Designing a minibinder against a Brevibacillus DUF3221 domain-containing protein

Target sequence: MTASLPPITSATKIVVKDSTDALEMLGTSGEVTEVTTTADGHTQLTIKGEKLSDQSVEHITLTLTDDTPIIGTKDNQPIQVDDLEKGAKVFGFYGPKMTRSLPPIAEAVKIVVEKE

Starting binder sequence: GELHRFSREFDLIRLFEVDAKPSGEIAEAELTVDKDEPRINIIDPNSGTIIRVPLDRELFRRMIRSLLLQGEFTLVATDEDGTEVDITIRLKPN

Co-folded model of the target and the binder:
């Protein structure tokens, strides 16, 4: 008979084993303070809040592409970019390439929108 | 901040499954935040014992990124005997 889960509370060491892509991805959790459109027709979201890693930033503008997933937290369903508005609570994920502007600008990898 | 927001999203619906290897058992887990101390509480399906994994800030941030990007988060716990257990936490479907 296979034993139950070992007690983690007695663990001497805990090491994260997840994909390096997820561990290297930067993220910002916060409120959308601005929604704009570039001349090329791409939506930009400005997010202000809290960083999700030491290398992330608290204030960032993210450029969305046609490939950028926008997913709701509760149902994991796609959300239309046109439904993203100022005041929305989101998680924005991006890579380490960002501009030196204030706020920095990066390409969005994924946007997760807080329910309701 | 973000601990309260994330906790509310997942605490209400028990979104976590845990797959422990090598046993392969599936358990339920929930995220709790008590007095600024976040934990993943894993409920052993055989004994009903609750295994509490404390989340420091770095671990919590890594968990958030992994769950939201990939739908799962894996850690390896090593006990006093040197035994390693892979623990994969997943968002429950639907």
């Amino acid at each position: 008979m296979t034993a139950s889960l070992p007690p983690i509370t007695s663990a001497t060491k805990i090491v994260v084993k997840d994909s390096t892509d997820a561990l290297e991805m930067l993220g910002t959790s916060g409120e959308v303070t601005e929604v704009t459109t570039t001349a090329d027709g791409h939506t930009q979201l400005t997010i202000k809040g809290e960083k999700l890693s030491d290398q992330s930033v608290e204030h960032i503008t993210l450029t969305l592409t046609d490939d950028t997933p926008i997913i709701g937290t509760k149902d994991n369903q796609p959300i239309q970019v046109d439904d993203l508005e100022k005041g929305a609570k989101v998680f924005g994920f991006y890579g380490p390439k960002m501009t030196r502007s204030l706020p920095p600008i990066a390409e969005a990898v994924k946007i997760v929108v807080e329910k309701e | 901040g973000e601990l309260h927001r994330f906790s509310r999203e997942f605490d209400l619906i028990r979104l976590f499954e845990v797959d422990a290897k090598p046993s392969g058992e599936i358990a339920e887990a929930e995220l709790t935040v008590d007095k600024d101390e976040p934990r993943i509480n894993i409920i052993d399906p055989n004994s009903g014992t609750i295994i509490r994994v404390p989340l420091d800030r770095e671990l919590f941030r890594r968990m958030i990124r992994s769950l939201l990007l990939q739908g799962e988060f894996t850690l390896v716990a090593t006990d006093e005997d040197g035994t390693e257990v892979d623990i994969t936490i997943r968002l429950k479907p639907n």

All structures and binding outcomes described here come from computation, not from measurement.

1. What happens to the starting binder, the first template, with glutamine in place of Leu68 and tryptophan in place of Phe73? Prediction: A large loss, with no reliable bound structure. In the template, Leu68 on helix 2 rests against the target's Phe91, Phe93 and Val112, while Phe73 on strand 5 meets target Val16 and Asp18. A polar amide probably suits the first patch poorly, and tryptophan may crowd the second, but the two effects cannot be separated.

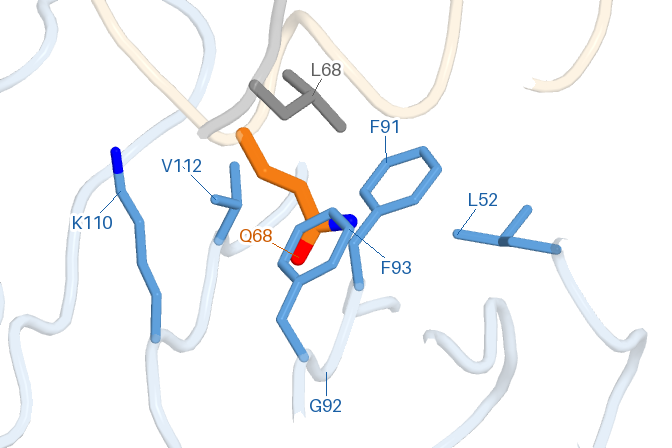
Glutamine in place of Leu68, overlaid on the template's pose near target Phe91, Phe93 and Val112, with the old side chain gray, the new one orange and target residues blue. Here and below, any dashes link polar atoms that lie close in one sampled model; some don't hold up in repeat predictions, and the text doesn't count them.

2. How does the binder fare with glutamine in place of Gly1 and methionine in place of Arg61? Prediction: It underperforms in silico. Gly1 only grazes target Glu50, whereas Arg61 on helix 2 hydrogen-bonds to the target's Lys51 backbone, lies against Leu52 and Ser53, and forms a salt bridge with Asp54. Methionine can make neither polar interaction, which may be why this double mutant has no dependable placement.

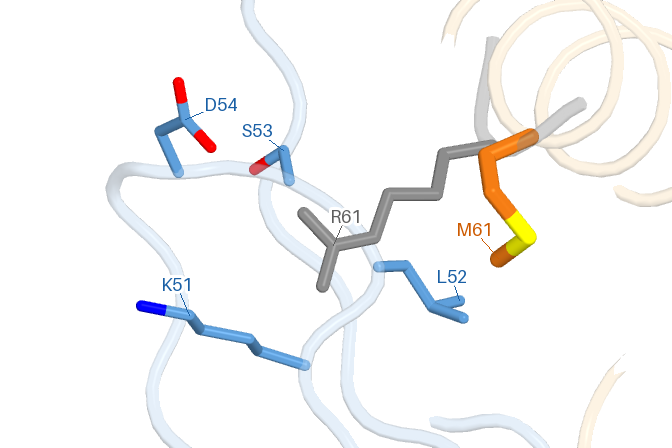
Methionine in place of Arg61, beside target Lys51, Leu52, Ser53 and Asp54.

3. What does methionine in place of Arg65, on the binder's helix 2, do? Prediction: It is expected to hurt, and the bound arrangement becomes uncertain. Arg65 hydrogen-bonds to the target backbone at Leu23, Met25 and Leu52 while leaning on Leu52 and Phe93. Methionine offers a long nonpolar chain without hydrogen-bond donors, which suggests that the arginine's polar tip matters.

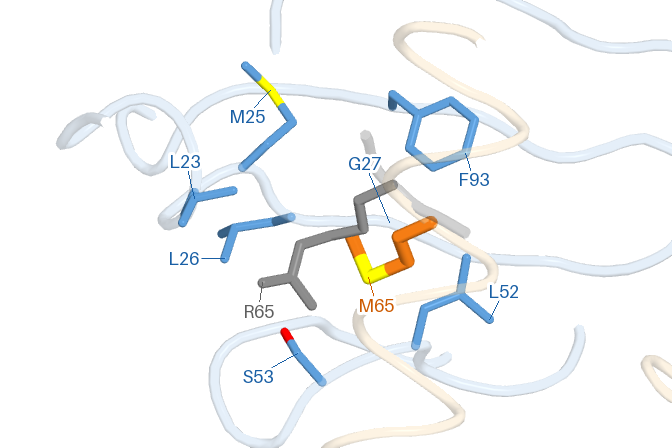
Methionine in place of Arg65, among target Leu23, Met25, Leu52 and Phe93.

4. What follows from isoleucine in place of Ala20, on the binder's strand 1? Prediction: Essentially no change, so the template stays. Alanine has no lasting contact with the target, and the larger isoleucine reaches target Pro6. Meanwhile, binder Arg61 loses touch with target Ser53. An added hydrophobic contact does not necessarily improve a design.

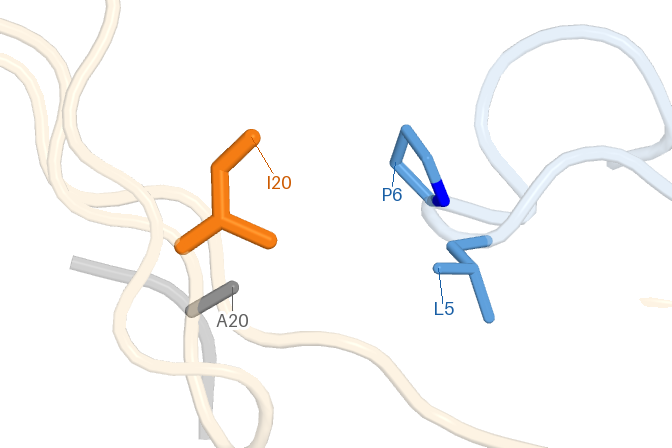
Isoleucine in place of Ala20, near target Leu5 and Pro6.

5. How does methionine in place of Glu2, on helix 1, affect the binder? Prediction: The mutant outperforms in silico and becomes the template. Glu2 lies against target Glu50, bringing negative charges together. Methionine keeps that contact, though not the backbone hydrogen bond, and plausibly helps by removing the repulsion. Elsewhere, binder Arg14 gains a hydrogen bond to the backbone of target Thr73, and binder Phe73 parts from target Asp18.

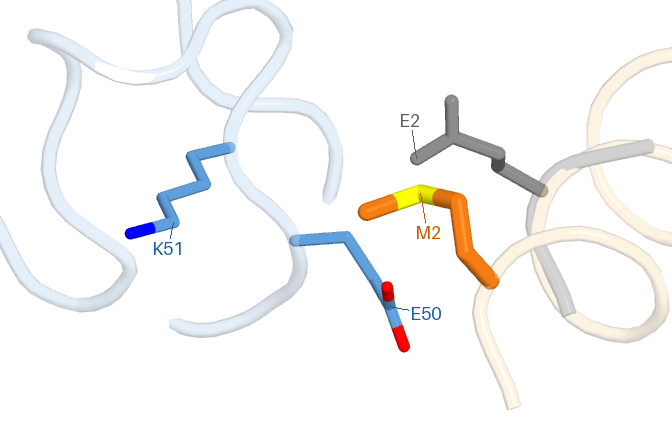
Methionine in place of Glu2, near target Glu50 and Lys51, with the earlier binder overlaid on the new pose.

6. What is the effect of isoleucine in place of Leu75, on the binder's strand 5? Prediction: The mutant is about level with the template and is not kept. Both side chains nestle against target Ile14 and Val16, so this hydrophobic spot appears to accept either shape. The hydrogen bond from binder Arg14 to target Thr73 disappears at no evident cost.

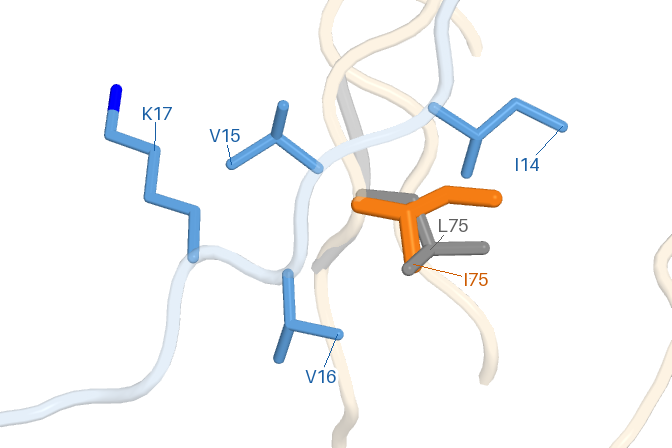
Isoleucine in place of Leu75, alongside target Ile14 through Lys17.

7. What happens with glycine in place of the binder's Arg65? Prediction: The mutant is less likely to bind, by the model. In this template, the arginine hydrogen-bonds to the backbone of target Ala22 and Leu52 and presses on Leu52 and Phe93. Glycine hardly reaches that surface, and the binder shifts, losing contacts that include its Arg62 with target Val16. As with methionine, missing hydrogen bonds are a likely cause, and glycine may also loosen the helix.

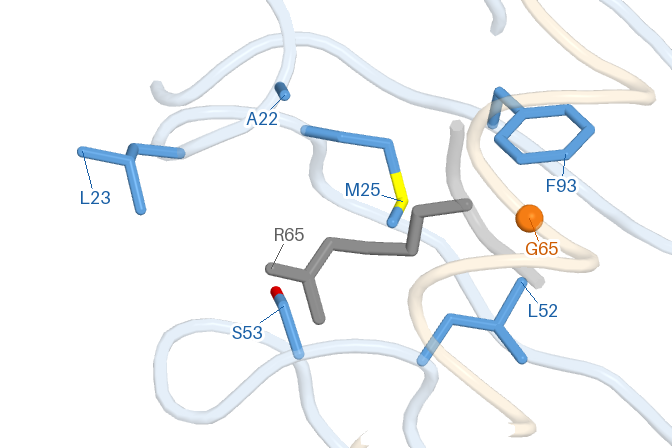
Glycine in place of Arg65, facing target Ala22, Met25, Leu52 and Phe93.

8. What does glutamate in place of Gln70, on the binder's helix 2, bring? Prediction: Neither gain nor loss, and the template stands. Glutamine only skims target Asp21 and Ala22, whereas glutamate hydrogen-bonds to target Ser19. Contacts with target Thr73, Leu5 and Pro6 lapse elsewhere, perhaps offsetting the new bond.

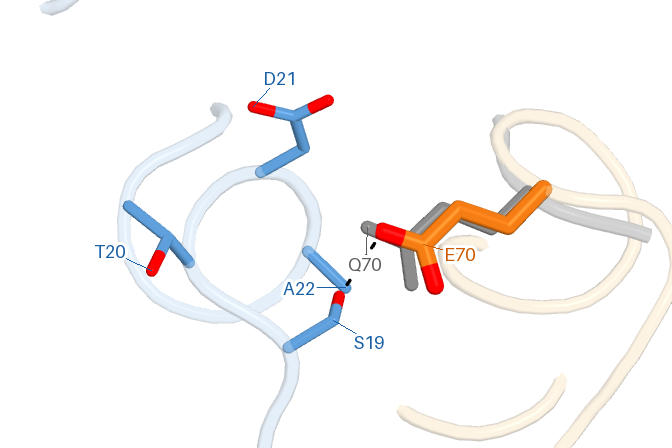
Glutamate in place of Gln70, near target Ser19, Asp21 and Ala22.

9. How does the binder respond to alanine in place of Leu69 and leucine in place of Asn94? Prediction: It is expected to bind far more weakly, and no trustworthy complex emerges. Leu69 on helix 2 fits against target Met25, Phe93 and Lys110, while the terminal Asn94 merely brushes target Lys74. Shortening the leucine seems the likelier cause, although neither mutation is tested alone.

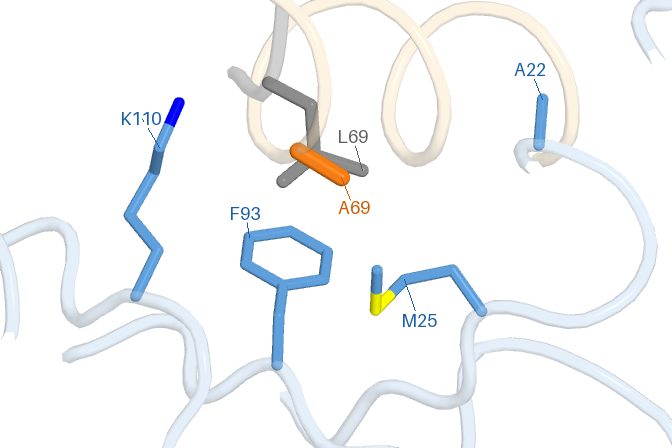
Alanine in place of Leu69, opposite target Met25, Phe93 and Lys110.

10. What comes of glycine in place of Ile64 and tyrosine in place of Phe73 in the binder? Prediction: A large loss, leaving the binder without a convincing position on the target. Ile64 on helix 2 covers target Phe91, and binder Phe73 sits on target Val16. Glycine removes a nonpolar side chain and favors helices poorly, while tyrosine adds a hydroxyl near a hydrophobic contact. Either or both could be responsible.

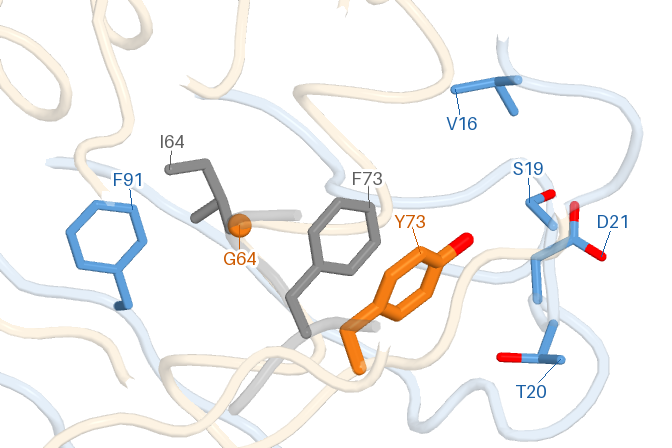
Tyrosine in place of Phe73 and glycine in place of Ile64, with target residues including Val16 and Phe91.

11. How does the binder fare with arginine in place of Glu58 and glutamate in place of Thr74? Prediction: It is expected to bind much more tightly, and both mutations join Met2 in the template. Glu58 on helix 2 sits close to target Asp54, and arginine removes that pairing of like charges without making a lasting contact itself. On strand 5, Glu74 keeps threonine's backbone pairing and contact with target Lys17, whose positive charge may suit it, though no salt bridge appears. The binder also shifts: its Arg8 gains a hydrogen bond to target Ser29 and a salt bridge with target Glu114, its Leu12 meets target Phe91, and its Glu9 is no longer near Glu114. Binder Met2 and Arg14 give up their contacts with target Glu50 and Thr73. Better charge matching is a plausible explanation, but neither mutation can be credited alone.

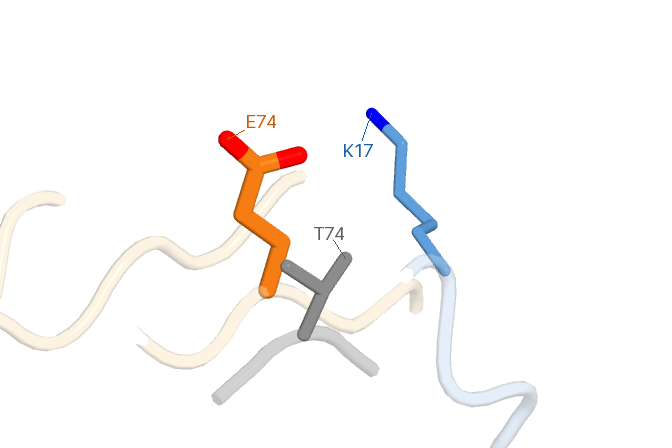
Glutamate in place of Thr74, next to target Lys17.

12. What does isoleucine in place of Ser66, on the binder's helix 2, do? Prediction: It is expected to hurt badly. Neither residue holds a steady contact with the target, so direct contacts do not explain the result. Nearby, however, binder Arg65, Leu68 and Leu69 lose their respective packing against target Leu52, Phe91 and Phe93. The bulkier side chain may disturb how the helix sits, and new contacts with target Met25, Leu26 and Asn76 apparently fail to compensate.

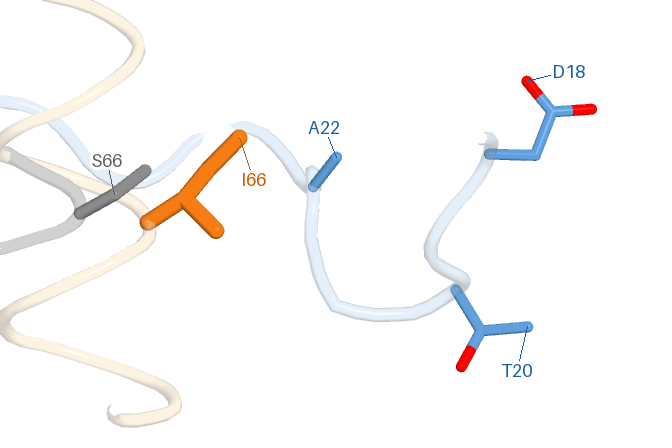
Isoleucine in place of Ser66, near target Asp18, Thr20 and Ala22.

13. What happens with arginine in place of Leu15 and glutamate in place of Arg61 in the binder? Prediction: The mutant underperforms by a wide margin in silico. Leu15 on helix 1 touches target Thr73, a contact that arginine does not keep here. Glutamate gives up Arg61's hold on target Lys51 and Leu52 and brings a negative charge near target Asp54, probably repelling it. Binder Asn94 also lets go of target Asp75.

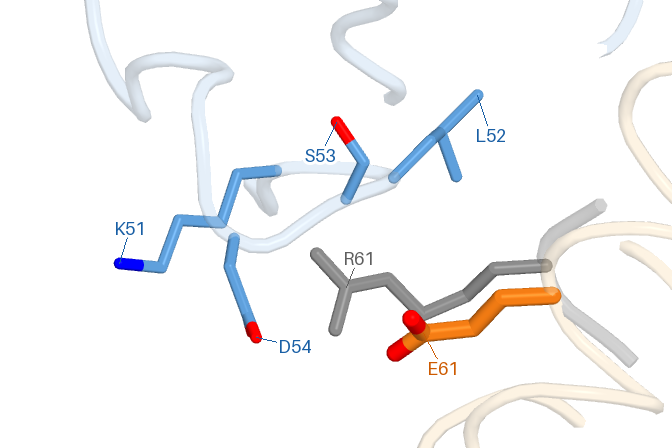
Glutamate in place of Arg61, beside target Lys51, Leu52 and Asp54.

14. What if the binder carries arginine in place of Leu15 along with arginine in place of Glu28? Prediction: A loss. This time Arg15 trades leucine's packing against target Thr73 for a hydrogen bond to its backbone, while binder position 28, in a loop, has no stable contact before or after. The loss is milder than in the previous mutant, hinting that Glu61 adds to the damage there, although Arg15 is never tested alone.

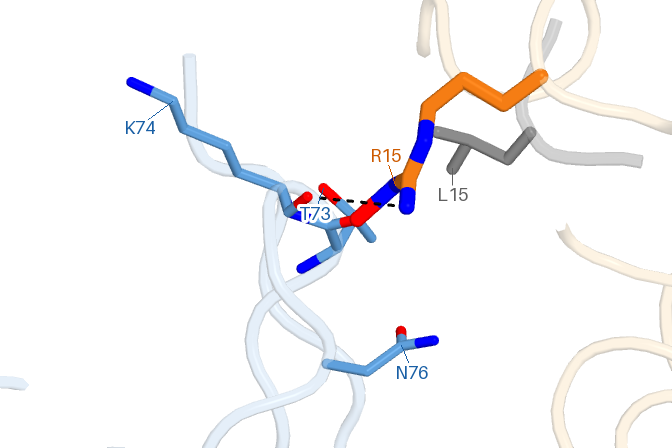
Arginine in place of Leu15, by target Thr73, Lys74 and Asn76.

15. What is the effect of alanine in place of the binder's Leu68? Prediction: The mutant is far less likely to bind, by the model, which cannot place it reliably. Leucine fills the patch formed by target Phe91, Phe93 and Val112, and its backbone hydrogen-bonds to target Lys110. Alanine has the same backbone and suits a helix, so lost hydrophobic bulk is the probable cause. This also fits the earlier mutant carrying glutamine here.

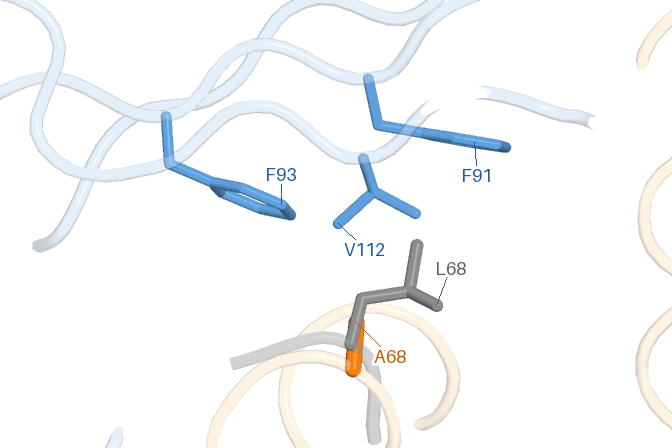
Alanine in place of Leu68, overlaid on the template's pose by target Phe91, Phe93 and Val112.

16. How does the binder respond to methionine in place of Ser66 and isoleucine in place of Leu75? Prediction: A large loss. Met66 newly reaches target Val16, and Ile75 adds target Ile8 and Val16 to leucine's contact with Ile14. But the binder shifts, separating its Arg8 from target Ser29 and Glu114 and its Leu15 from target Thr73. Because Ile75 is neutral on an earlier template and Ile66 hurts alone, extra bulk at position 66 is the stronger suspect.

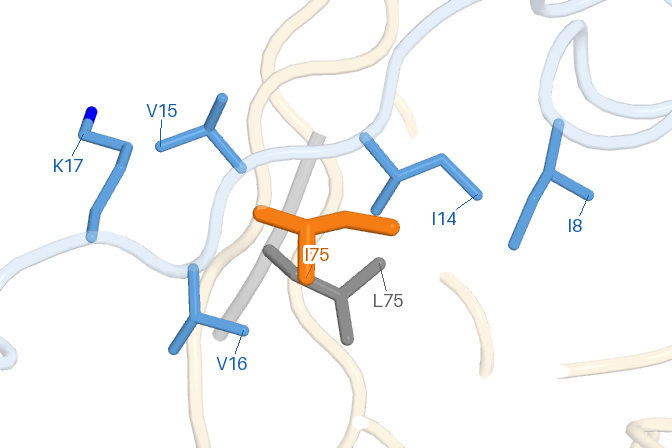
Isoleucine in place of Leu75, with target Ile8, Ile14 and Val16.

17. What follows from serine in place of Asp11 and glutamate in place of Arg61 in the binder? Prediction: Binding is expected to be much weaker, and the complex has no well-defined structure. Asp11 on helix 1 has no persistent partner on the target, whereas Arg61 engages target Lys51 and Leu52. Both mutants carrying Glu61 fare very poorly, which points to the charge reversal without isolating it.

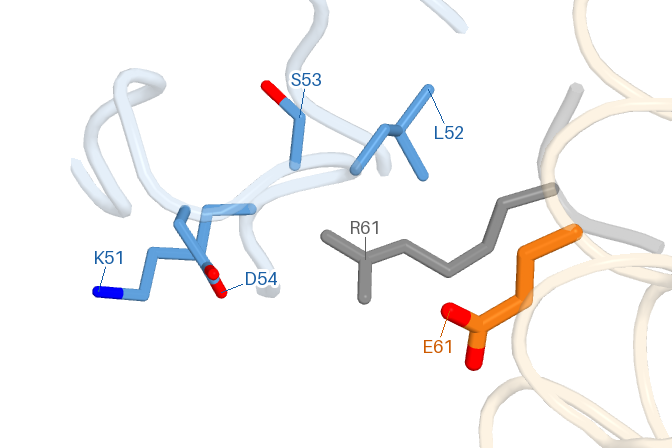
Glutamate in place of Arg61, with target Lys51 through Asp54.

18. What does valine in place of the binder's Arg61 do? Prediction: A large loss. Valine scarcely reaches target Leu52, and its side chain cannot hydrogen-bond to the backbone of target Lys51. This single mutation isolates the position's importance. Together with the methionine and glutamate mutants, it suggests that the site needs both length and a hydrogen-bond donor.

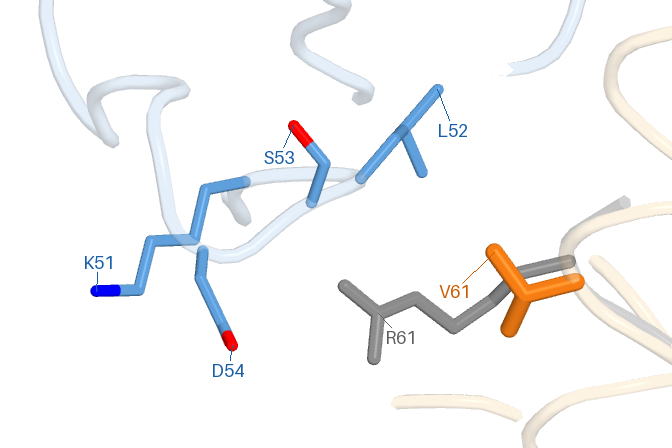
Valine in place of Arg61, near target Lys51, Leu52, Ser53 and Asp54.

The best design overall is mutant 11, which far outperforms the starting binder in silico. It carries methionine in place of Glu2, arginine in place of Glu58 and glutamate in place of Thr74, and its interface is modelled with confidence.

Final binder sequence: GMLHRFSREFDLIRLFEVDAKPSGEIAEAELTVDKDEPRINIIDPNSGTIIRVPLDRRLFRRMIRSLLLQGEFELVATDEDGTEVDITIRLKPN

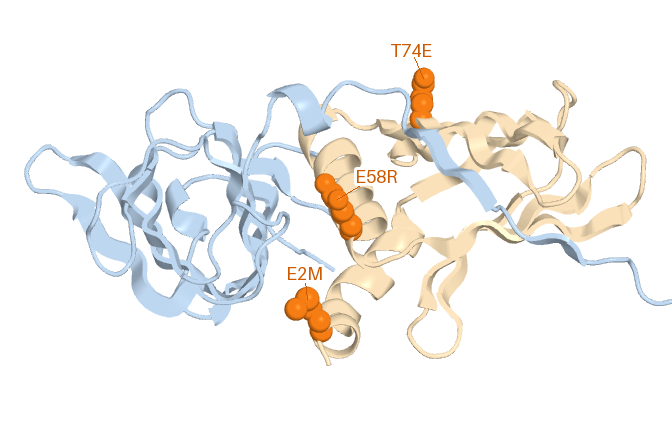
The whole final complex, with the target pale blue, the binder pale orange and the side chains that differ from the start as orange spheres.

The predictions favor a binder whose helix 2 lays sizeable hydrophobic side chains on the target's nonpolar surface: Leu68 against target Phe91, Phe93 and Val112 and, on less direct evidence, Leu69 against target Met25, Phe93 and Lys110. On the same helix they favor arginines at 61 and 65, which reach the target backbone at Lys51 and Leu52, and a small residue such as serine at 66.

In the favored structure, binder strand 5 pairs its backbone with the target along Thr12 to Lys17, setting nonpolar Phe73 and Leu75 against target Val16 and Ile14. Binder strand 4 pairs with target Pro7, Thr9 and Ala11, and helix 1 brings Arg8 to target Glu114, Leu12 to target Phe91 and Leu15 to target Thr73.

The predictions lean against acidic side chains near target Glu50 and Asp54. They also disfavor shrinking the hydrophobic anchors of helix 2, replacing binder Arg61 or Arg65, and adding bulk at binder position 66. New contacts appear to be worth little when they come at the expense of these established ones.